The target was a putative DNA-binding, helix-turn-helix domain-containing protein from a viral metagenome.

Target sequence: MSENTRRNDLDIAANIVRLAKDGMRKTHIQFGANLSWSLTVRYLKKMVSGGLLVIESDKQYYATKEGKRWLGYYDRMMAVTPEELVS

Starting antibody Fv, with its heavy (HC) and light (LC) chains each numbered sequentially: VH: EVQLVESGAEVKKPGSSVKVSCMASGGSISDYIISWVRQAPGQGLEWMGGILQKYGLINYAQKFQGRVTITADASTSTVYMELSSLRSEDTAVYYCARLDLYDGGDDDDDDGDVWGQGTTVTVSS VL: QSALTQPASLSGSPGQSITISCSGSSSGFDDENEFSWYQQHPGKAPKLIIYDDSKRPSGVSDRLSGSKSGTTASLTISGLQAEDEADYYCSSILESNKAVFGGGTKLTVL

A model of the two together, with the target as the first chain:
């Protein structure tokens, strides 16, 4: 399997926001998003800095209100995107 | 404090399947990744796969892909591992475990390793 | 082939220090990987002795220490004692998000 690693940043970020809606630990995000450890660390840092996630005192990452709104826009955009452009 | 208790030893014939259970007591396991790790006699530890039941997420080691199935029953706090098309080299002790690699807390007390007692599966003709 | 390479066996005398290496392949690991170490006596389940490269769980002797340089983890046992005779495994998570154990090192205390 694999090995097809051409997911773009938006697809990966959307998946992480979806996983973290009700909180998720870093290693669980790695497990669920099928990412390497280093990619997981990089995405989580960028997404916290960008306001899509917040880390709380329970050491879990939570989707922010902005993150959930952003995911809604992502999902609506993808629903109307021509299949030839979604690959 | 969570404890993991596995089902009893099994003797199986080549070509058959085995299903080992791992029941949690003293807490929920739905928020943790439960792994299956086996060890053949005189050999090392081998991670087979794991499940994060709350989200329906499952991963398998490539070596076992296609032969192993990990499932869970939330109502009984039990995780199952089924290994099909058994061969003599599948003779091993099978552990369920909550590994610190996946579920470690920062340094604090909650989330260390928890291992089941191991289930011996013997495959012989 | 294991993605984590350990020596198959090592030996030392009581009172000595010994170091067990665990080398990760460059294709499977990077310097952000965290390593754990397990001790296993015959007939027993593995016991976690080092996590997060160098931390000890409660109840583990300070004679055991862990470190990491690049993608190589090391477990050092100082002041060797008879009860240190056991099998030792390193572990980490591969880039494919799957856990892996090293092949194990049998430590003999002579």

All structures and binding outcomes described here were predicted by computation, and none was measured.

## Round 1

My read on HC p.Asp108Glu was that it probably made no real difference to predicted affinity. Neither aspartate nor the longer glutamate kept a stable contact with the target from this CDR-H3 position. The starting design was retained.

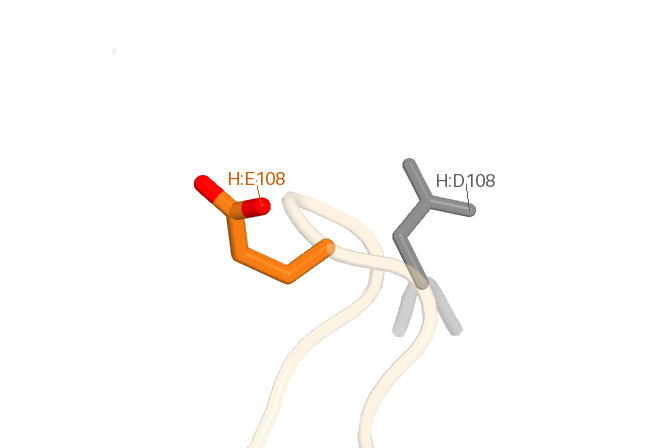
HC p.Asp108Glu, with the old side chain in gray and the new in orange; target residues, blue in other close-ups, are too distant to be drawn. Dashes in these pictures mark polar contacts in a single prediction; the discussion ignores those that don't recur across predictions.

## Round 2

HC p.Gly104Asp seemed to enhance predicted affinity and was carried forward. The CDR-H3 glycine had grazed target Arg25, whereas the aspartate brushed target Lys26 and Lys59. The pose shifted: HC Asp103 gained a salt bridge to target Arg25 but lost its hydrogen bond to His28, LC Glu34 settled against target Trp37, and HC Tyr102 released target Thr27 and Phe31. Extra negative charge plausibly suited this basic patch.

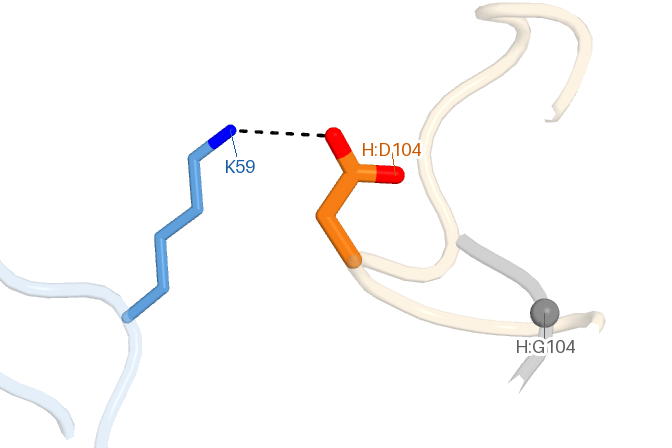
HC p.Gly104Asp beside target Lys59.

## Round 3

HC p.Leu57Gly was annotated as probably a far worse binder in the prediction and was discarded. The CDR-H2 leucine had rested on target Phe31, and the variant could not be placed reliably. Glycine presumably removed hydrophobic cover from the ring and may also have loosened the loop.

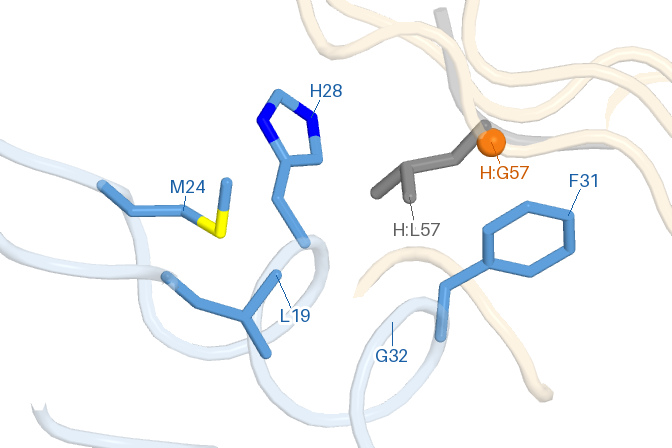
HC p.Leu57Gly laid onto the earlier pose, with target Leu19, Met24, His28, Phe31 and Gly32.

## Round 4

Against the target, the HC p.Tyr102Trp variant was predicted to bind worse than the best design so far. The CDR-H3 tyrosine had only skimmed target Trp37, while tryptophan lay against target Thr27 and Phe31 and hydrogen-bonded to Thr27 through its backbone. However, the pose moved, undoing the salt bridge to target Arg25 and the packing on Trp37 gained in round 2. These losses may have outweighed the larger ring's contacts, and tyrosine was kept.

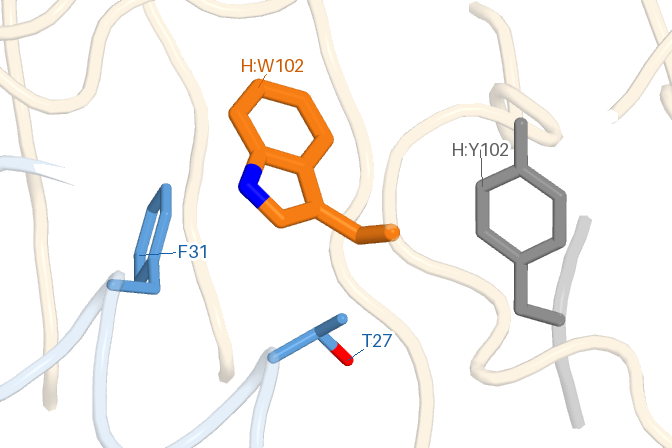
HC p.Tyr102Trp with target Thr27 and Phe31.

## Round 5

As far as predicted binding went, HC p.Leu52Lys + LC p.Asn97Phe was severely detrimental. The CDR-H2 leucine had covered target His28 and Phe31. The CDR-L3 asparagine had contacted target Phe31 and Asn34 and hydrogen-bonded to the Phe31 backbone. No dependable pose emerged for the variant, which was dropped. Either burying a charge or removing a polar amide could have been responsible.

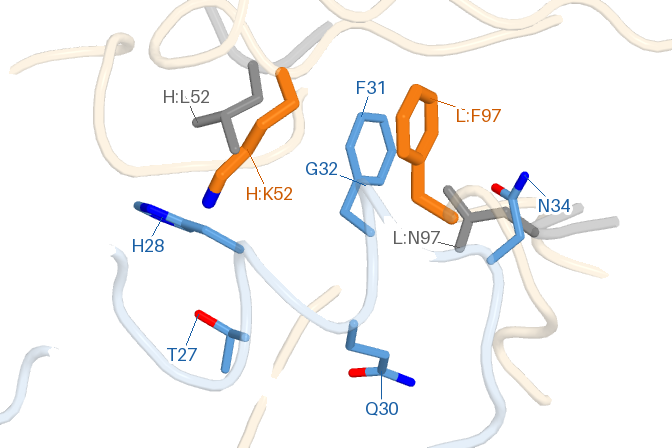
HC p.Leu52Lys + LC p.Asn97Phe laid onto the earlier pose, near target His28, Gln30, Phe31 and Asn34.

## Round 6

LC p.Ile93Gln + LC p.Leu94Gly appeared to raise computed affinity, and both CDR-L3 edits were adopted. LC position 93 remained in slight contact with target Gln30, while the marginal contact of LC position 94 moved from target Asn34 to Gln30. LC Glu34 ceased to lie against target Trp37. These contacts did not explain the gain, and neither edit was tested alone.

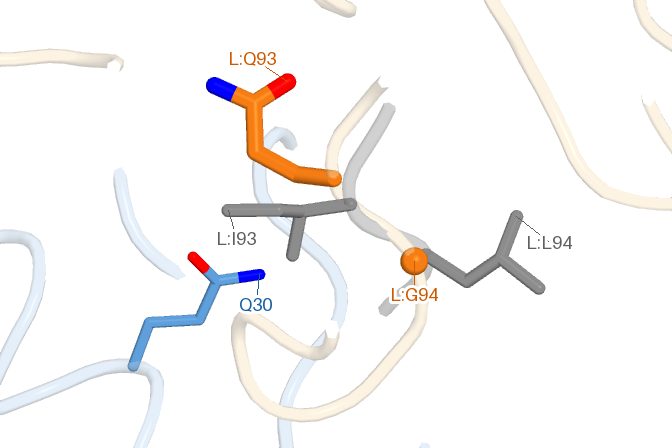
LC p.Ile93Gln + LC p.Leu94Gly beside target Gln30.

## Round 7

I read LC p.Asn97Leu as a probable loss in modelled affinity. Asparagine had fitted against target Gln30 and Phe31, but leucine hardly reached Gln30. Although similar in size, leucine is nonpolar, which may have suited this partly polar surface less well. The edit was not kept.

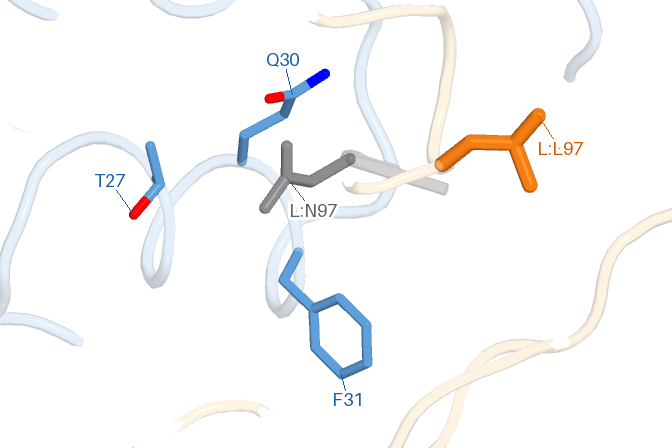
LC p.Asn97Leu with target Thr27, Gln30 and Phe31.

## Round 8

The prediction marked HC p.Leu52Arg as probably a much worse binder, and it was rejected. Leucine had sat against target His28 and Phe31, whereas the arginine variant had no trustworthy pose. Together with round 5, this single edit suggested that the aromatic surface tolerated a long, positively charged side chain poorly.

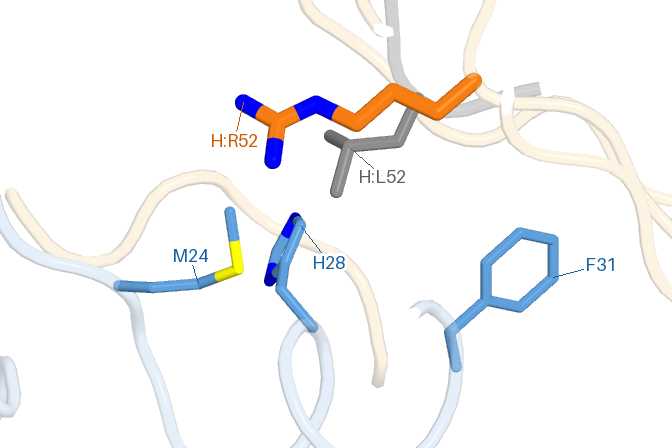
HC p.Leu52Arg with target Met24, His28 and Phe31.

## Round 9

The HC p.Leu57Lys + LC p.Asp30Pro variant was expected to bind the target far worse than the best design so far, and was set aside. Lysine preserved the leucine's contacts with target Phe31 and Gly32 but lost Leu19. In CDR-L1, proline gave up the aspartate's hydrogen bond to target Ser38 and made no lasting contact, although LC Glu34 returned to target Trp37. Both the charge at a hydrophobic site and the missing bond were plausible causes.

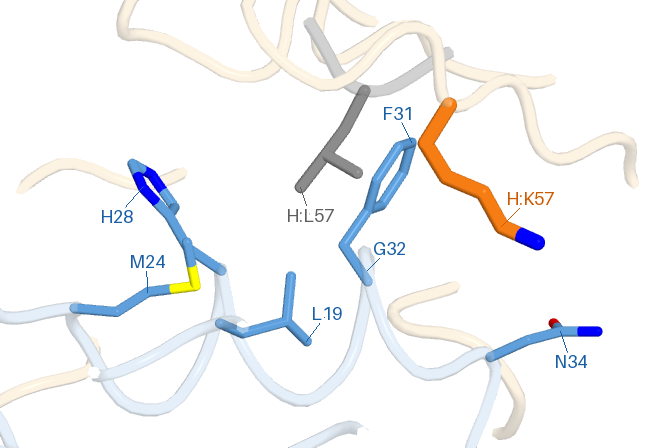
HC p.Leu57Lys near target Leu19, Met24, Phe31 and Gly32.

## Round 10

For predicted binding to the target, LC p.Lys98His was beneficial, and it was carried forward. Neither residue at this CDR-L3 position contacted the target consistently. Nearby, however, LC Gly94 gained a backbone-to-backbone hydrogen bond with target Trp37, and the LC Ser96 backbone bonded to target Gln30. The benefit was therefore probably indirect, arising from the way the loop presented its main chain.

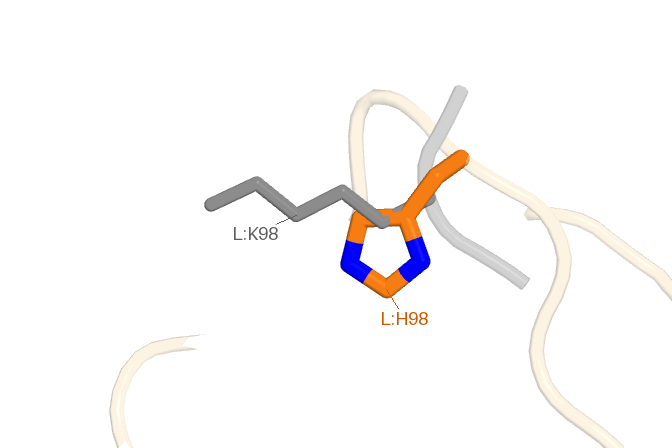
LC p.Lys98His, with no target residue near enough to be drawn.

## Round 11

My reading of LC p.Asn33Gly + LC p.Asn97Leu was a probable fall in predicted affinity, and neither edit was retained. In CDR-L1, LC Asn33 had brushed target Trp37 and Ser38, while glycine brushed only Trp37. LC Asn97 had contacted target Gln30 and hydrogen-bonded to Asn34, whereas leucine lay against Asn34 and Leu35 without that bond. Hydrogen bonds from HC Tyr55 to target Gly23 and from LC Ser96 to target Gln30 also disappeared. This round alone could not separate the two edits.

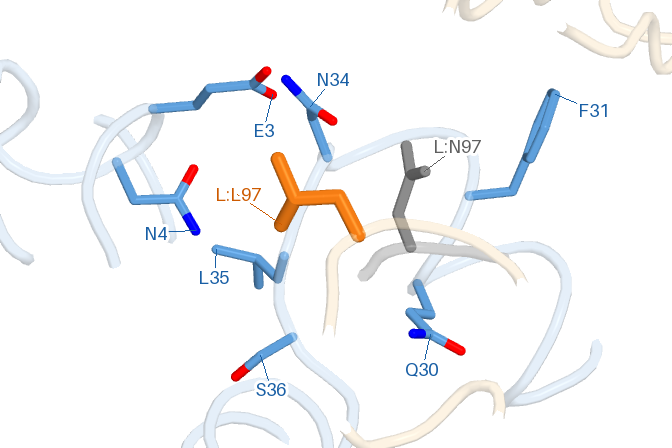
LC p.Asn97Leu near target Gln30, Phe31, Asn34 and Leu35.

## Round 12

LC p.Asn97Leu, applied alone to the best design so far, seemed to diminish computed affinity and was again rejected. The asparagine's packing and its hydrogen bond to target Asn34 gave way to a glancing contact with target Gln30. Both backbone bonds gained in round 10 were also lost, suggesting that the amide helped to seat CDR-L3 as a whole.

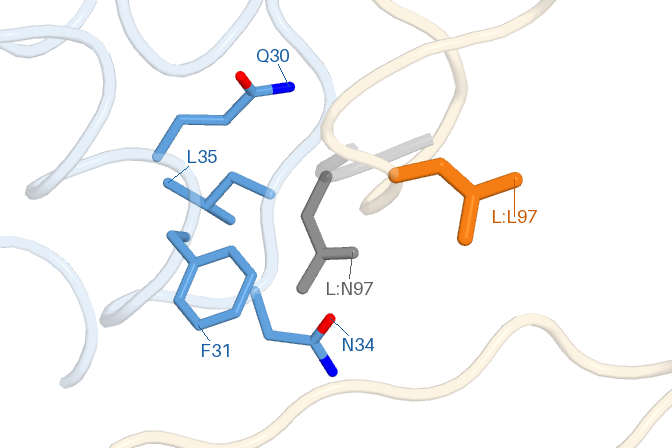
LC p.Asn97Leu with target Gln30, Phe31, Asn34 and Leu35.

## Round 13

LC p.Asn33Gly was classed as probably neutral for predicted binding and was not adopted. Glycine kept the faint contact with target Trp37 but not that with Ser38. LC Gln93 took over the backbone bond to target Trp37 from LC Gly94 while losing its own packing there, and the HC Asp31 backbone bonded to target Arg25. The loss in round 11 was thus most likely due to the leucine.

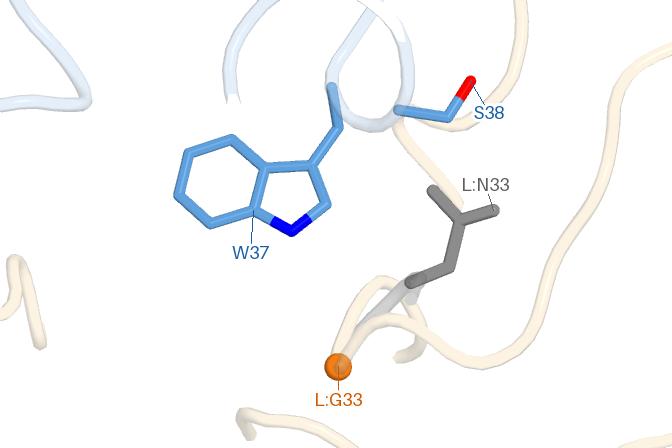
LC p.Asn33Gly with target Trp37 and Ser38.

## Round 14

With regard to the target, the HC p.Asn59Gly variant was modelled as a weaker binder than the best design so far. The CDR-H2 asparagine had leaned on target Phe31 and hydrogen-bonded to its backbone, but glycine scarcely touched it. LC Asn97 also lost its bond to target Asn34. HC Asn59 apparently provided a polar anchor beside the hydrophobic contacts, and it was retained.

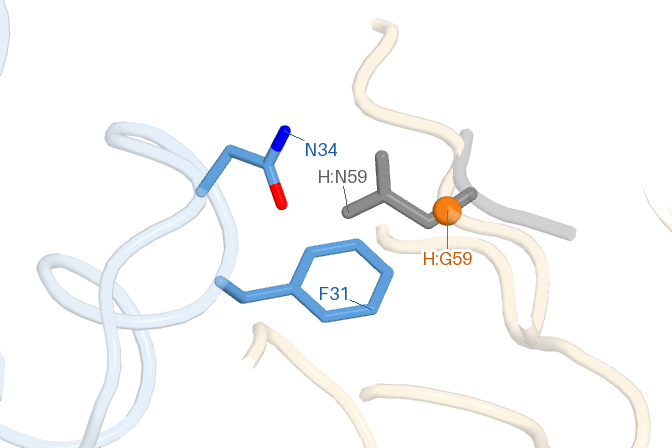
HC p.Asn59Gly with target Phe31 and Asn34.

## Round 15

In terms of predicted binding, HC p.Leu57Phe + HC p.Asp104Gly + HC p.Gly105Asp was beneficial, and all three edits were kept. Leucine had contacted target Phe31 and Gly32, and phenylalanine additionally reached Leu19 and Met24. In CDR-H3, the negative charge moved along by one residue. HC position 104 lost its packing and salt bridge with target Lys26, while HC position 105 went from grazing target Lys59 to lying against it in a salt bridge.

The HC Asp31 backbone also gained a hydrogen bond to target His28, and HC Tyr55 lost its bond to target Gly23. Broader hydrophobic cover and the new charge pairing may both have helped, but no edit could be credited individually.

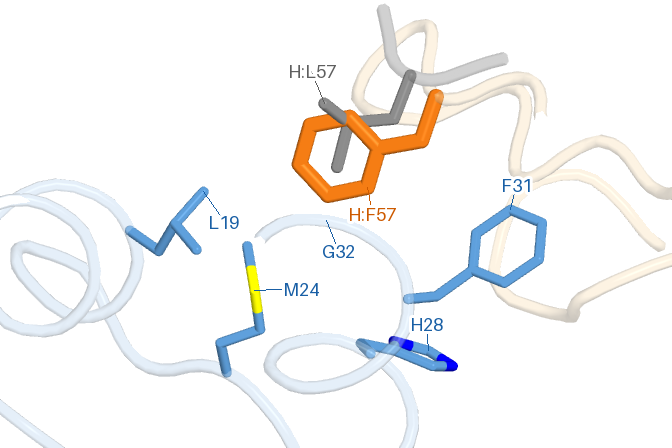
HC p.Leu57Phe with target Leu19, Met24, His28, Phe31 and Gly32.

## The resulting design

The round 15 design was the best overall. It was predicted to bind far better than the starting antibody, although its interface was modelled with only moderate confidence. Its net edits were HC p.Leu57Phe + HC p.Gly105Asp + LC p.Ile93Gln + LC p.Leu94Gly + LC p.Lys98His.

Final sequence: VH: EVQLVESGAEVKKPGSSVKVSCMASGGSISDYIISWVRQAPGQGLEWMGGILQKYGFINYAQKFQGRVTITADASTSTVYMELSSLRSEDTAVYYCARLDLYDGDDDDDDDGDVWGQGTTVTVSS VL: QSALTQPASLSGSPGQSITISCSGSSSGFDDENEFSWYQQHPGKAPKLIIYDDSKRPSGVSDRLSGSKSGTTASLTISGLQAEDEADYYCSSQGESNHAVFGGGTKLTVL

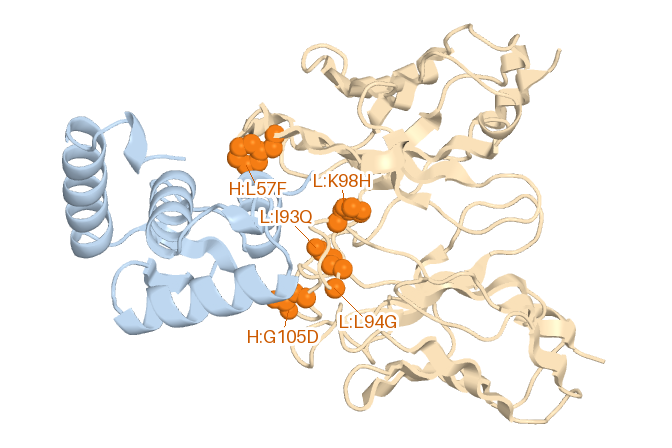
The final complex, with the target in pale blue, the binder in pale orange and side chains that differ from the start as orange spheres.

The predictions favored hydrophobic cover over target Phe31, His28, Met24 and Leu19, supplied by HC Ile33, Leu52, Tyr55 and Phe57, with the HC Asn59 amide bonded to the target backbone alongside. They also favored acidic CDR-H3 residues facing the basic patch, where HC Asp103 paired with target Arg25 and HC Asp105 with target Lys59.

On the light chain, the preferred contacts were largely polar. LC Asn97 bonded to target Asn34, LC Gln93 and the LC Ser96 backbone to target Gln30, and LC Asp30 to target Ser38, while LC Glu32 paired with target Lys45. Histidine was preferred to lysine at LC 98 despite making no stable contact.

The predictions argued against positive charge at HC 52, glycine at HC 57 or 59, tryptophan at HC 102 and leucine at LC 97. Lysine at HC 57, proline at LC 30 and phenylalanine at LC 97 were also suspect, although each was tried only alongside another edit.